An arginine on a surface loop is the landmark of this site on the target, a DUF6950 domain-containing protein from Burkholderiales. An 87-residue minibinder meets it with a cluster of aspartates.

Target sequence: MNLQRLPDWPDRLARLIAARLTHPFMWGVHDCALWAADVVEALTGVDIAAGVRGTYSTALQAERVLRVHGGLKGLGDDTLGQPIHPLESRVGDVGLVMSGGREVCAVCNGDHWLAPAADGLAALDLFAATTAWRVGS

Starting binder: MKKETFILSESDKKVFLDGIPDYIKEGKITDADGNVLKADKVTVDPDDPRVITFTTPDDKRYVLRIFIENKLGSDDKIVTLNLYNIN

A model of the two together, with the target as the first chain:
């Protein structure tokens, strides 16, 4: 399915970022996969996490769901298609970024990758992405 | 990677940034070793104009990422161009 960005996607993205700026990480509510999916939904109107949303609430359950889908990369490839080079990413694109020795889902804001953390959205190094996907055409 | 930094007024910044695709097409951009990088096709991302991609005739792909920040104590902008080969 080809995702298309809504005409007002910049305003929708800005409102979502503002709403989540201080929202702490919470498995099954606001975690790196659901954060990325919420951004994709804000940009396109399509919830790419509809199949997994509401199916887990703990780290262990989340790990089991990810394993079925081939990890974060498998889930991203299945829902967002062919990856792009991480340095080609634009505002609103989704990526996998190395943070603390693990890959996390994050969203490009142009200068950094944004991902949920204990104190709200953390800005991760632009150059730490290992995979990226274009959101919309 | 090649990094270049410019201090520009707001009006000069706009003229400079708008001219980057033509600079590349005219062979006015060099890599870190001084080799001219010229491409007939230059793509400016319509959703993020600070990301510019091009491919030279020898099939090397480049991304030029543009960062803009305010200069302290001035109306001028600090414009940084970061050039990467990605293949």
């Amino acid at each position: 399915m080809n995702l298309q960005r809504l005409p007002d996607w910049p305003d929708r993205l800005a409102r979502l970022i503002a709403a989540r700026l201080t929202h702490p990480f919470m498995w099954g509510v606001h975690d790196c996969a659901l954060w990325a999916a919420d951004v994709v939904e804000a940009l396109t109107g399509v919830d790419i996490a509809a199949g997994v949303r509401g199916t887990y609430s703990t780290a262990l359950q989340a790990e089991r769901v990810l394993r079925v889908h081939g990890g974060l990369k498998g889930l991203g490839d299945d829902t967002l298609g062919q990856p792009i080079h991480p340095l080609e990413s634009r505002v609103g694109d989704v990526g996998l970024v190395m943070s603390g020795g693990r890959e996390v889902c994050a969203v490009c804001n142009g200068d950094h990758w944004l991902a949920p953390a204990a104190d709200g959205l953390a800005a991760l190094d632009l150059f730490a992405a290992t995979t990226a996907w274009r959101v919309g055409s | 990677m090649k990094k270049e930094t410019f201090i520009l007024s707001e009006s000069d910044k706009k003229v400079f940034l708008d001219g980057i695709p033509d600079y590349i097409k005219e062979g006015k951009i060099t890599d870190a070793d001084g080799n001219v990088l010229k491409a007939d096709k230059v793509t400016v991302d319509p959703d993020d104009p600070r990301v510019i991609t091009f491919t030279t005739p020898d099939d090397k792909r480049y991304v030029l990422r543009i960062f803009i920040e305010n200069k302290l104590g001035s109306d001028d902008k600090i414009v940084t161009l970061n050039l990467y080969n990605i293949n």

All structures and binding effects described here are computed from a predicted interface, not measured. The arginine, target R90, initially touches binder D45, D47 and D48. Nearby, binder R61 pairs with target E88, while binder R65, F67, Y84 and I86 cover the surface around target L87, L126 and F127. Each trial mutates the template, the best binder so far.

## Trial 1: R65 and I86

R65→K/I86→V alters a strand arginine that hydrogen-bonds to the backbone of target L87, S89 and G110, and a loop isoleucine resting on target H85, L87 and E88. Owing to these mutations, the predicted complex weakens, and the template stands. No reliable pose emerges. Lysine may lack the arginine's spread of hydrogen bonds, or valine may cover too little surface.

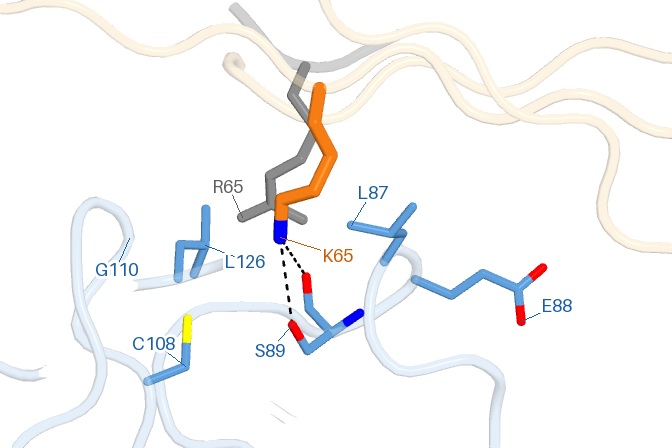
R65→K beside target L87, S89, G110 and L126, with the old side chain gray, the new one orange and target residues blue. In every panel, a dashed line is a polar contact in that particular model; some don't hold up in repeat predictions, and the text doesn't count them.

## Trial 2: D48 and I86

D48→A/I86→Y enlarges the same isoleucine and trims a loop aspartate that touches target R90 and hydrogen-bonds to the V91 backbone. Predicted affinity turns out lower, and neither mutation is kept. The binder's placement becomes uncertain, perhaps through a lost polar contact or crowding by tyrosine.

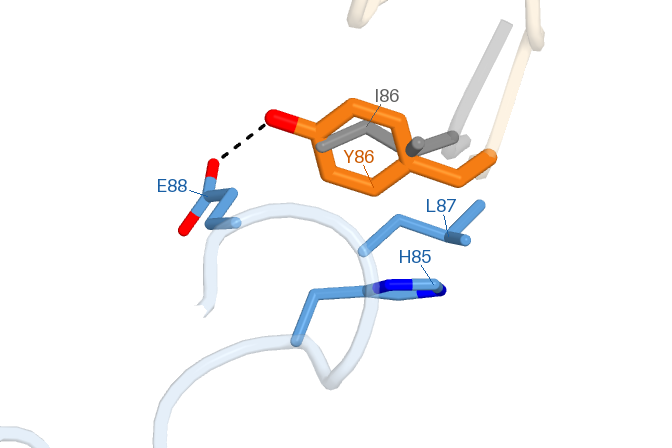
I86→Y near target H85, L87 and E88.

## Trial 3: V51 and R61

V51→S/R61→E changes a second-strand valine that grazes target E88 and S89, and the third-strand arginine paired with E88. With both included, the binder is expected to underperform the template, which is retained. Its pose is unresolved, but putting one glutamate opposite another plausibly turns attraction into repulsion.

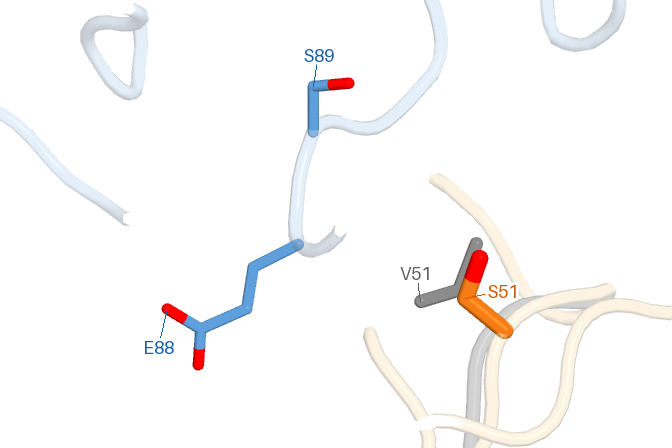
V51→S, overlaid on the earlier pose, with target E88 and S89.

## Trial 4: K3

K3→Q removes a positive charge from the first strand, at a position without stable target contact. The mutation is estimated to boost binding, and this variant becomes the template. Q3 has no stable partner either, so contacts do not explain the gain.

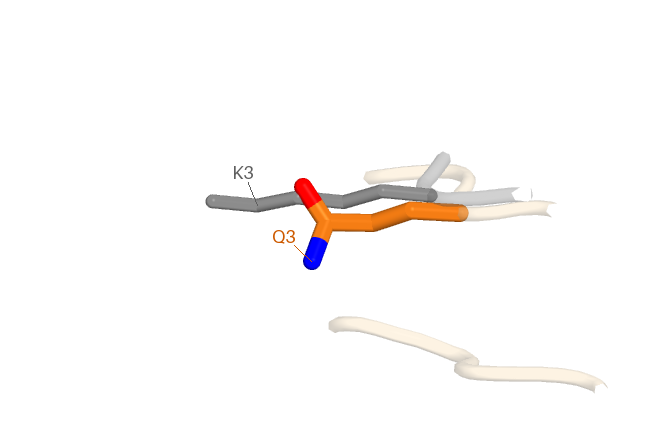
K3→Q, with no target residue close enough to draw.

## Trial 5: D47 and I86

D47→E/I86→M lengthens two loop side chains. In the current template, D47 forms salt bridges with target R5 and R90 and a hydrogen bond with W9, while I86 still covers target H85, L87 and E88. The pair yields a much looser predicted binder and is discarded. No dependable pose remains. Glutamate may overshoot its partners, or flexible methionine may fit less snugly than isoleucine.

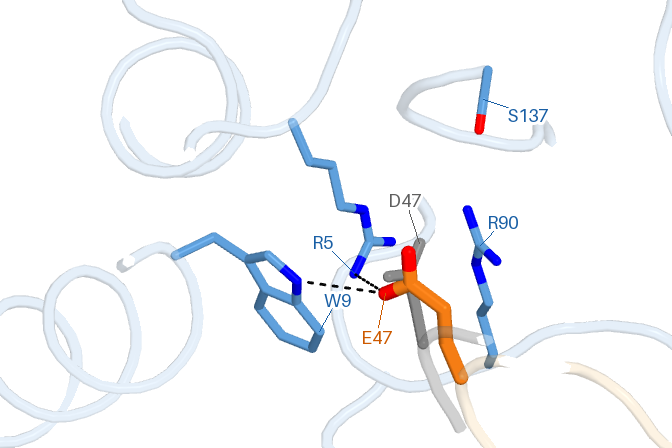
D47→E among target R5, W9, R90 and S137.

## Trial 6: Y23 and E69

Y23→W/E69→K affects the first helix and third strand, where neither residue consistently meets the target. The computed effect on affinity is beneficial, and both mutations enter the template. The new residues also lack lasting contacts, although binder V51 now settles against target R90. Any benefit is probably indirect and cannot be assigned to either mutation.

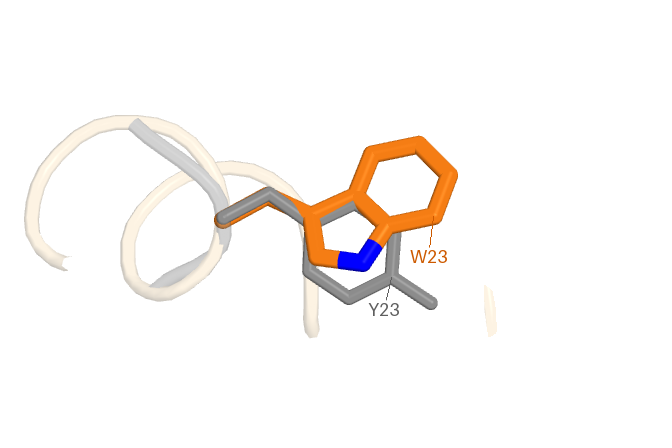
Y23→W, with no target residue within drawing range.

## Trial 7: Y84 and I86

Y84→M/I86→R replaces a fourth-strand tyrosine lying against target L87 and F127, along with the isoleucine that shares L87. With these changes the modelled complex weakens sharply, and the template is unchanged. The variant cannot be placed reliably. Removing a ring and adding a charge may both suit this largely nonpolar patch poorly.

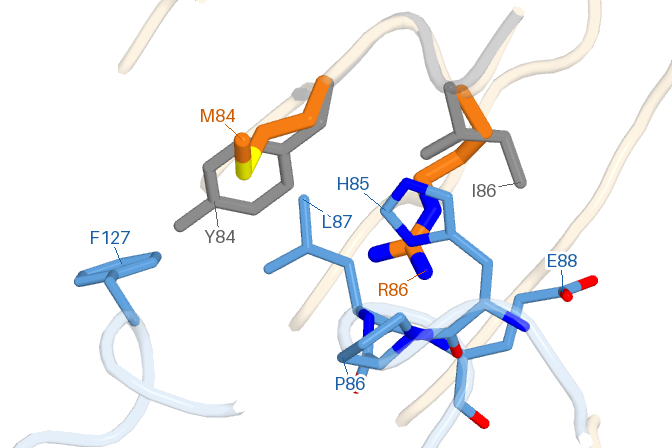
Y84→M/I86→R, overlaid on the earlier pose, with target H85, L87, E88 and F127.

## Trial 8: E4 and V51

E4→Y/V51→I changes a first-strand glutamate without regular target contact and enlarges the valine against target R90. Computed affinity turns out far lower, so both are dropped. No clear pose is found. Space at position 51 may be tight, although the tyrosine could also contribute.

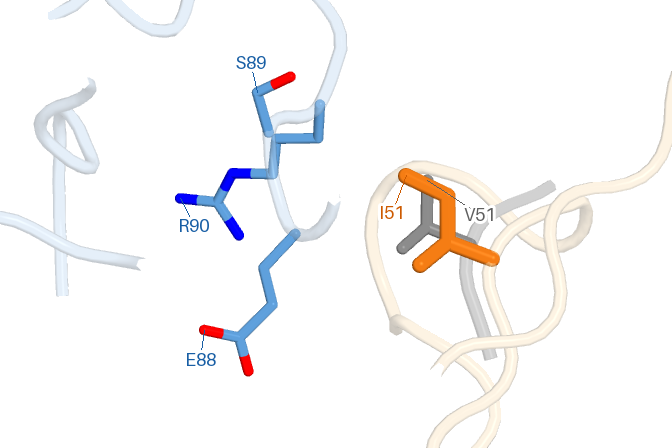
V51→I beside target E88, S89 and R90.

## Trial 9: R50 and T53

R50→G/T53→N replaces a loop arginine with no stable target partner and a second-strand threonine that brushes target E88. Carrying this pair, the binder is predicted to fall behind the template and is set aside. G50 gains no contact and N53 still only brushes E88, but binder V51 loses its packing against target R90. Glycine may loosen the loop leading into that valine.

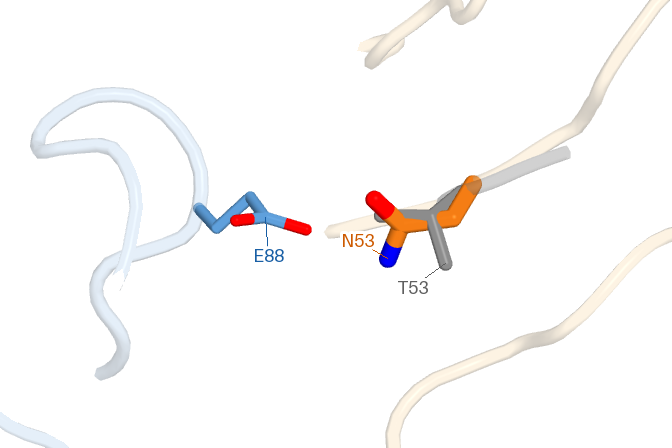
T53→N near target E88.

## Trial 10: T43 and D48

T43→D/D48→S relocates a negative charge among the binder's loop residues. T43 has no persistent contact, whereas D48 touches target R90 and V91 and hydrogen-bonds to the latter's backbone. Binding is estimated to improve, and both mutations are carried forward. S48 keeps only the R90 contact, D43 has no steady partner, and binder D45 loses a salt bridge to target R134. These contacts leave the improvement unexplained.

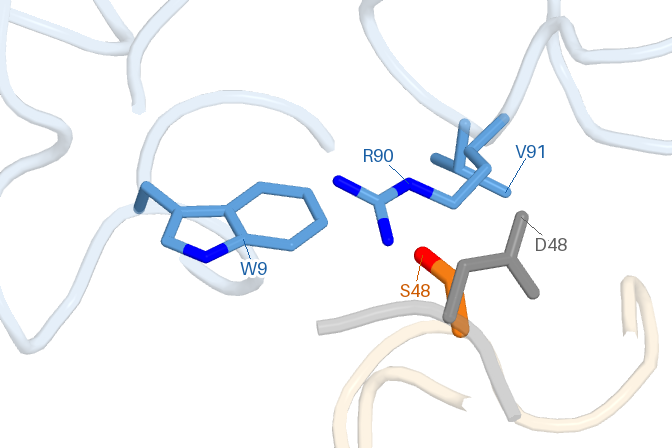
D48→S with target W9, R90 and V91.

## Trial 11: L17 and T53

L17→I/T53→S alters a first-helix leucine lacking stable target contact and shrinks the threonine at the edge of target E88. Together they yield a tighter predicted binder, the new template. Contacts at both positions stay much the same. Elsewhere, binder D43 gains a salt bridge and a backbone hydrogen bond with target R90, and binder V51 meets target E88. R90 meanwhile loses its salt bridge to binder D45 and its packing with S48. A small rearrangement around the arginine may underlie the gain.

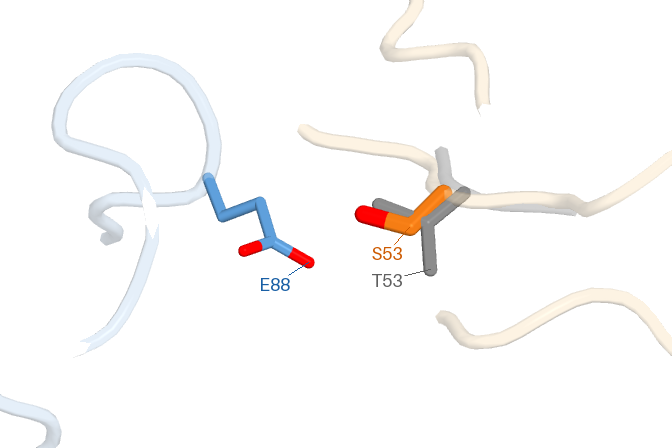
T53→S near target E88.

## Trial 12: R65 and F67

R65→K/F67→L changes the backbone-binding arginine and its strand neighbour, a phenylalanine against target D111 and L126. The predicted effect on affinity is strongly detrimental, and the template stands. No trustworthy pose results. Lysine also appears in trial 1, suggesting that charge alone cannot replace the arginine's guanidinium group, though neither trial isolates it.

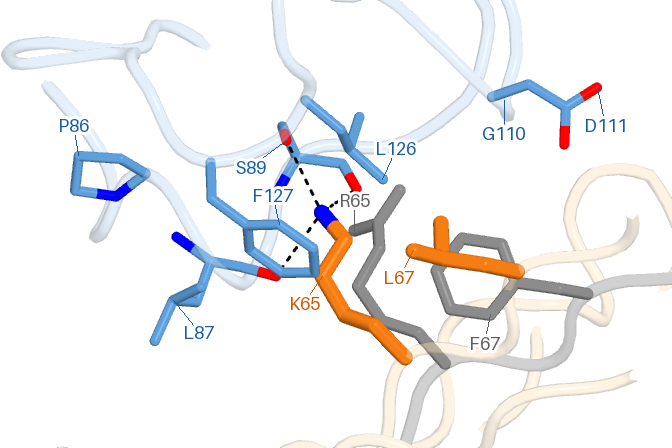
R65→K/F67→L with target L87, S89, G110, D111 and L126.

## Trial 13: R61 and I86

R61→Y/I86→N replaces the salt-bridge partner of target E88 and the isoleucine over target H85, L87 and E88. Owing to this pair, the predicted complex weakens greatly, and neither is retained. The pose is uncertain. Tyrosine offers no positive charge and asparagine little nonpolar surface, so both may loosen the hold around E88.

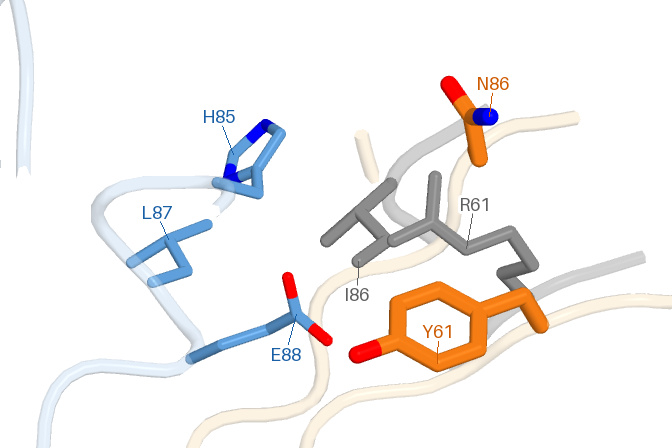
R61→Y/I86→N, overlaid on the earlier pose, with target H85, L87 and E88.

## Trial 14: V44 and V63

V44→H/V63→I enlarges a loop valine that skims target R90 and a third-strand valine against target E88. Modelled affinity comes out lower, leaving the template in place. I63 reaches target L87 as well as E88, while H44 makes no lasting contact. Target R90 regains packing with binder S48 but loses the D43 backbone hydrogen bond and the D45 contact. Disturbing this loop may outweigh the added packing.

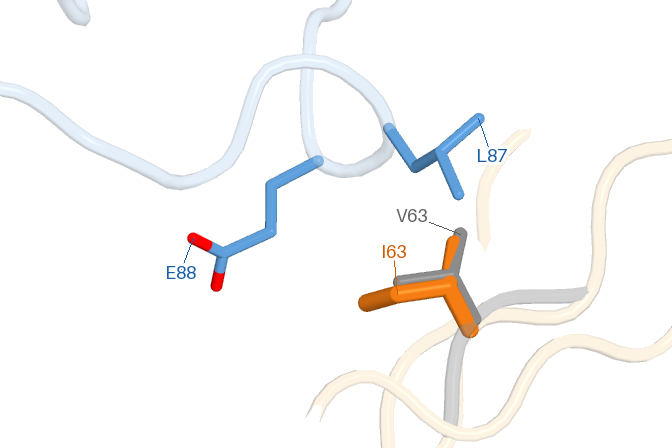
V63→I beside target L87 and E88.

## Trial 15: D43 and S48

D43→T/S48→D reverses trial 10, now that D43 engages target R90 and S48 only grazes R90 and V91. With the reversal included, the binder is expected to trail the template and is not kept. D48 recovers its hydrogen bond to the V91 backbone, but T43 loses hold of R90. In this background, the carboxylate appears more useful at position 43.

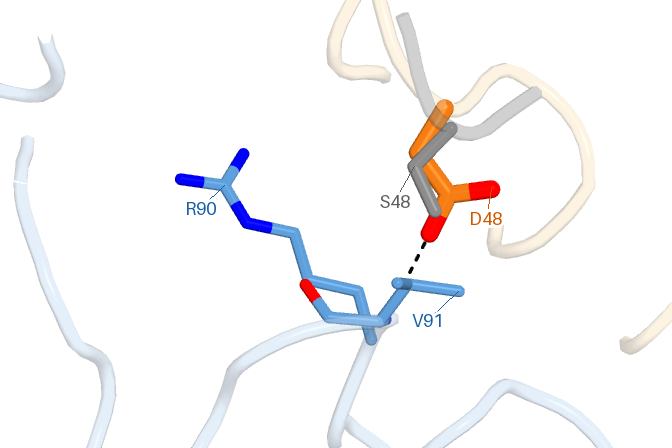
S48→D beside target R90 and V91.

## Trial 16: V51

V51→F puts an aromatic ring in place of the valine nestled against target E88 and R90. It is estimated to diminish binding severely and is rejected. No convincing pose remains. This single mutation implicates position 51 directly, most likely because the ring is too bulky for the space.

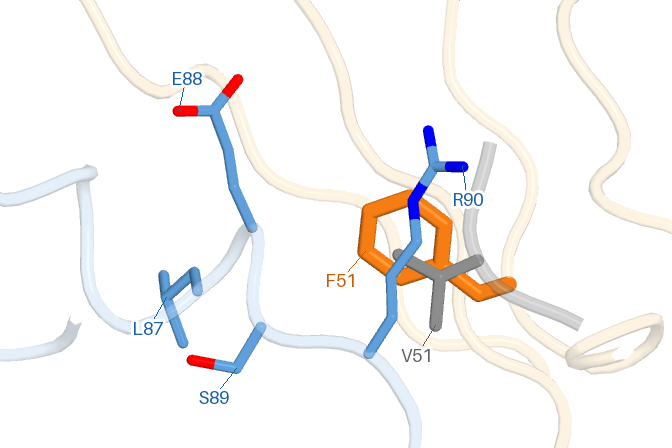
V51→F with target L87, E88, S89 and R90.

## Trial 17: R65 and F67

R65→H/F67→D again replaces the arginine bound to the target backbone and the phenylalanine over target D111 and L126. The result is a far looser predicted binder, and the template stays. The binding geometry is unresolved. Histidine is probably too short to reproduce the hydrogen bonds, and aspartate may repel D111 while leaving L126 uncovered.

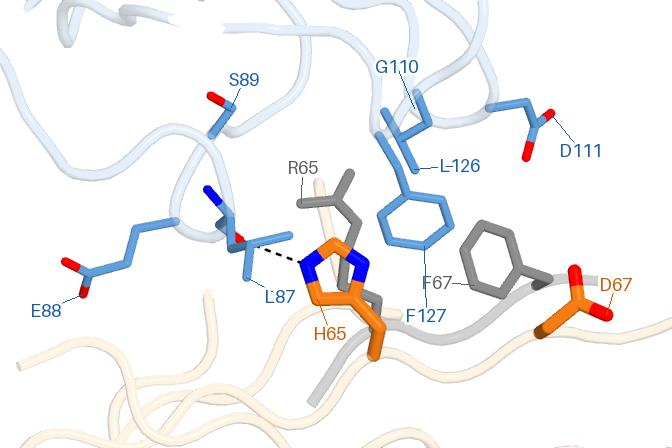
R65→H/F67→D with target L87, S89, G110, D111 and L126.

## Trial 18: R61 and V63

R61→H/V63→F changes two third-strand partners of target E88, one ionic and one nonpolar. The expected effect on affinity is highly detrimental, and both are dropped. No firm placement emerges. Mostly neutral histidine would make a poor salt-bridge partner, and phenylalanine may crowd the glutamate.

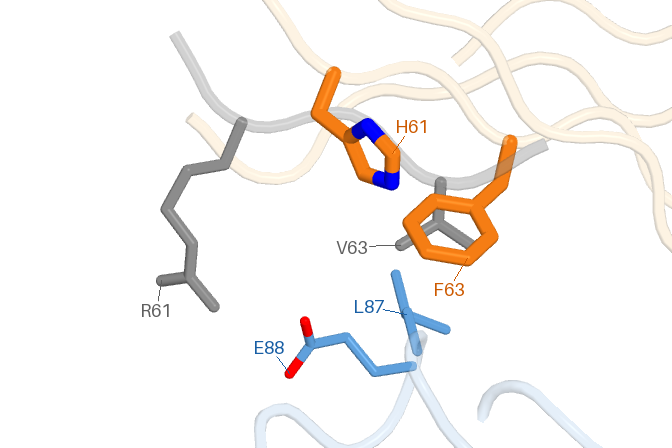
R61→H/V63→F beside target L87 and E88.

## Trial 19: S48 and V51

S48→D/V51→I changes the serine lightly touching target R90 and V91 and the valine against E88 and R90. With these mutations the computed complex weakens markedly, and the template is retained. D48 makes only glancing contact, I51 packs against R90 but no longer E88, and binder D43 loses its backbone hydrogen bond to R90. Together with trial 8, this suggests that even isoleucine is too large here, although it is never tested alone.

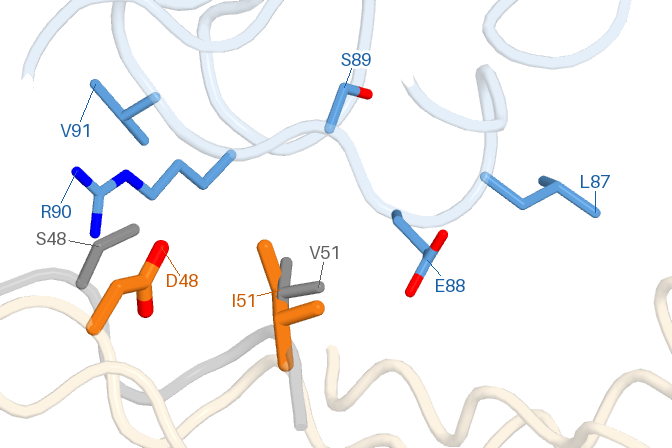
S48→D/V51→I with target E88, R90 and V91.

## The resulting binder

The best design comes from trial 11 and carries K3→Q/L17→I/Y23→W/T43→D/D48→S/T53→S/E69→K. It is predicted to bind far better than the starting binder, with a confidently modelled interface.

Final sequence: MKQETFILSESDKKVFIDGIPDWIKEGKITDADGNVLKADKVDVDPDSPRVISFTTPDDKRYVLRIFIKNKLGSDDKIVTLNLYNIN

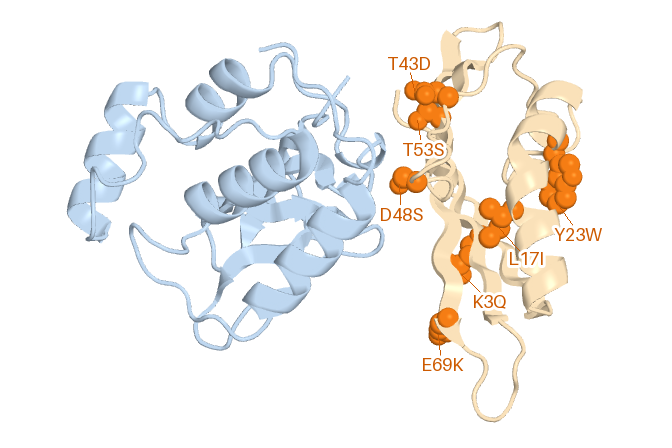
The final complex, with the target pale blue, the binder pale orange and side chains that differ from the start as orange spheres.

The predictions favor an acidic binder loop around target R90, with D43 supplying the salt bridge, D45 packing alongside and D47 resting on target W9. They favor arginine at binder position 61, opposite target E88, and at position 65, where it reaches the backbone of target L87, S89 and G110. Aromatic F67 and Y84 and branched, nonpolar I86 complete the binder's cover of target L126, F127 and L87. These preferences are inferred from contacts and paired mutations, so their individual weights remain uncertain.

Compact valines are favored at binder positions 51 and 63, with the clearest evidence against bulk at 51. The changes to avoid are enlarging these valines, replacing either arginine, and disturbing the aromatic and isoleucine packing, even with similar residues. The predicted gains all preserve this core and come from mutations at the rim of the interface or away from it.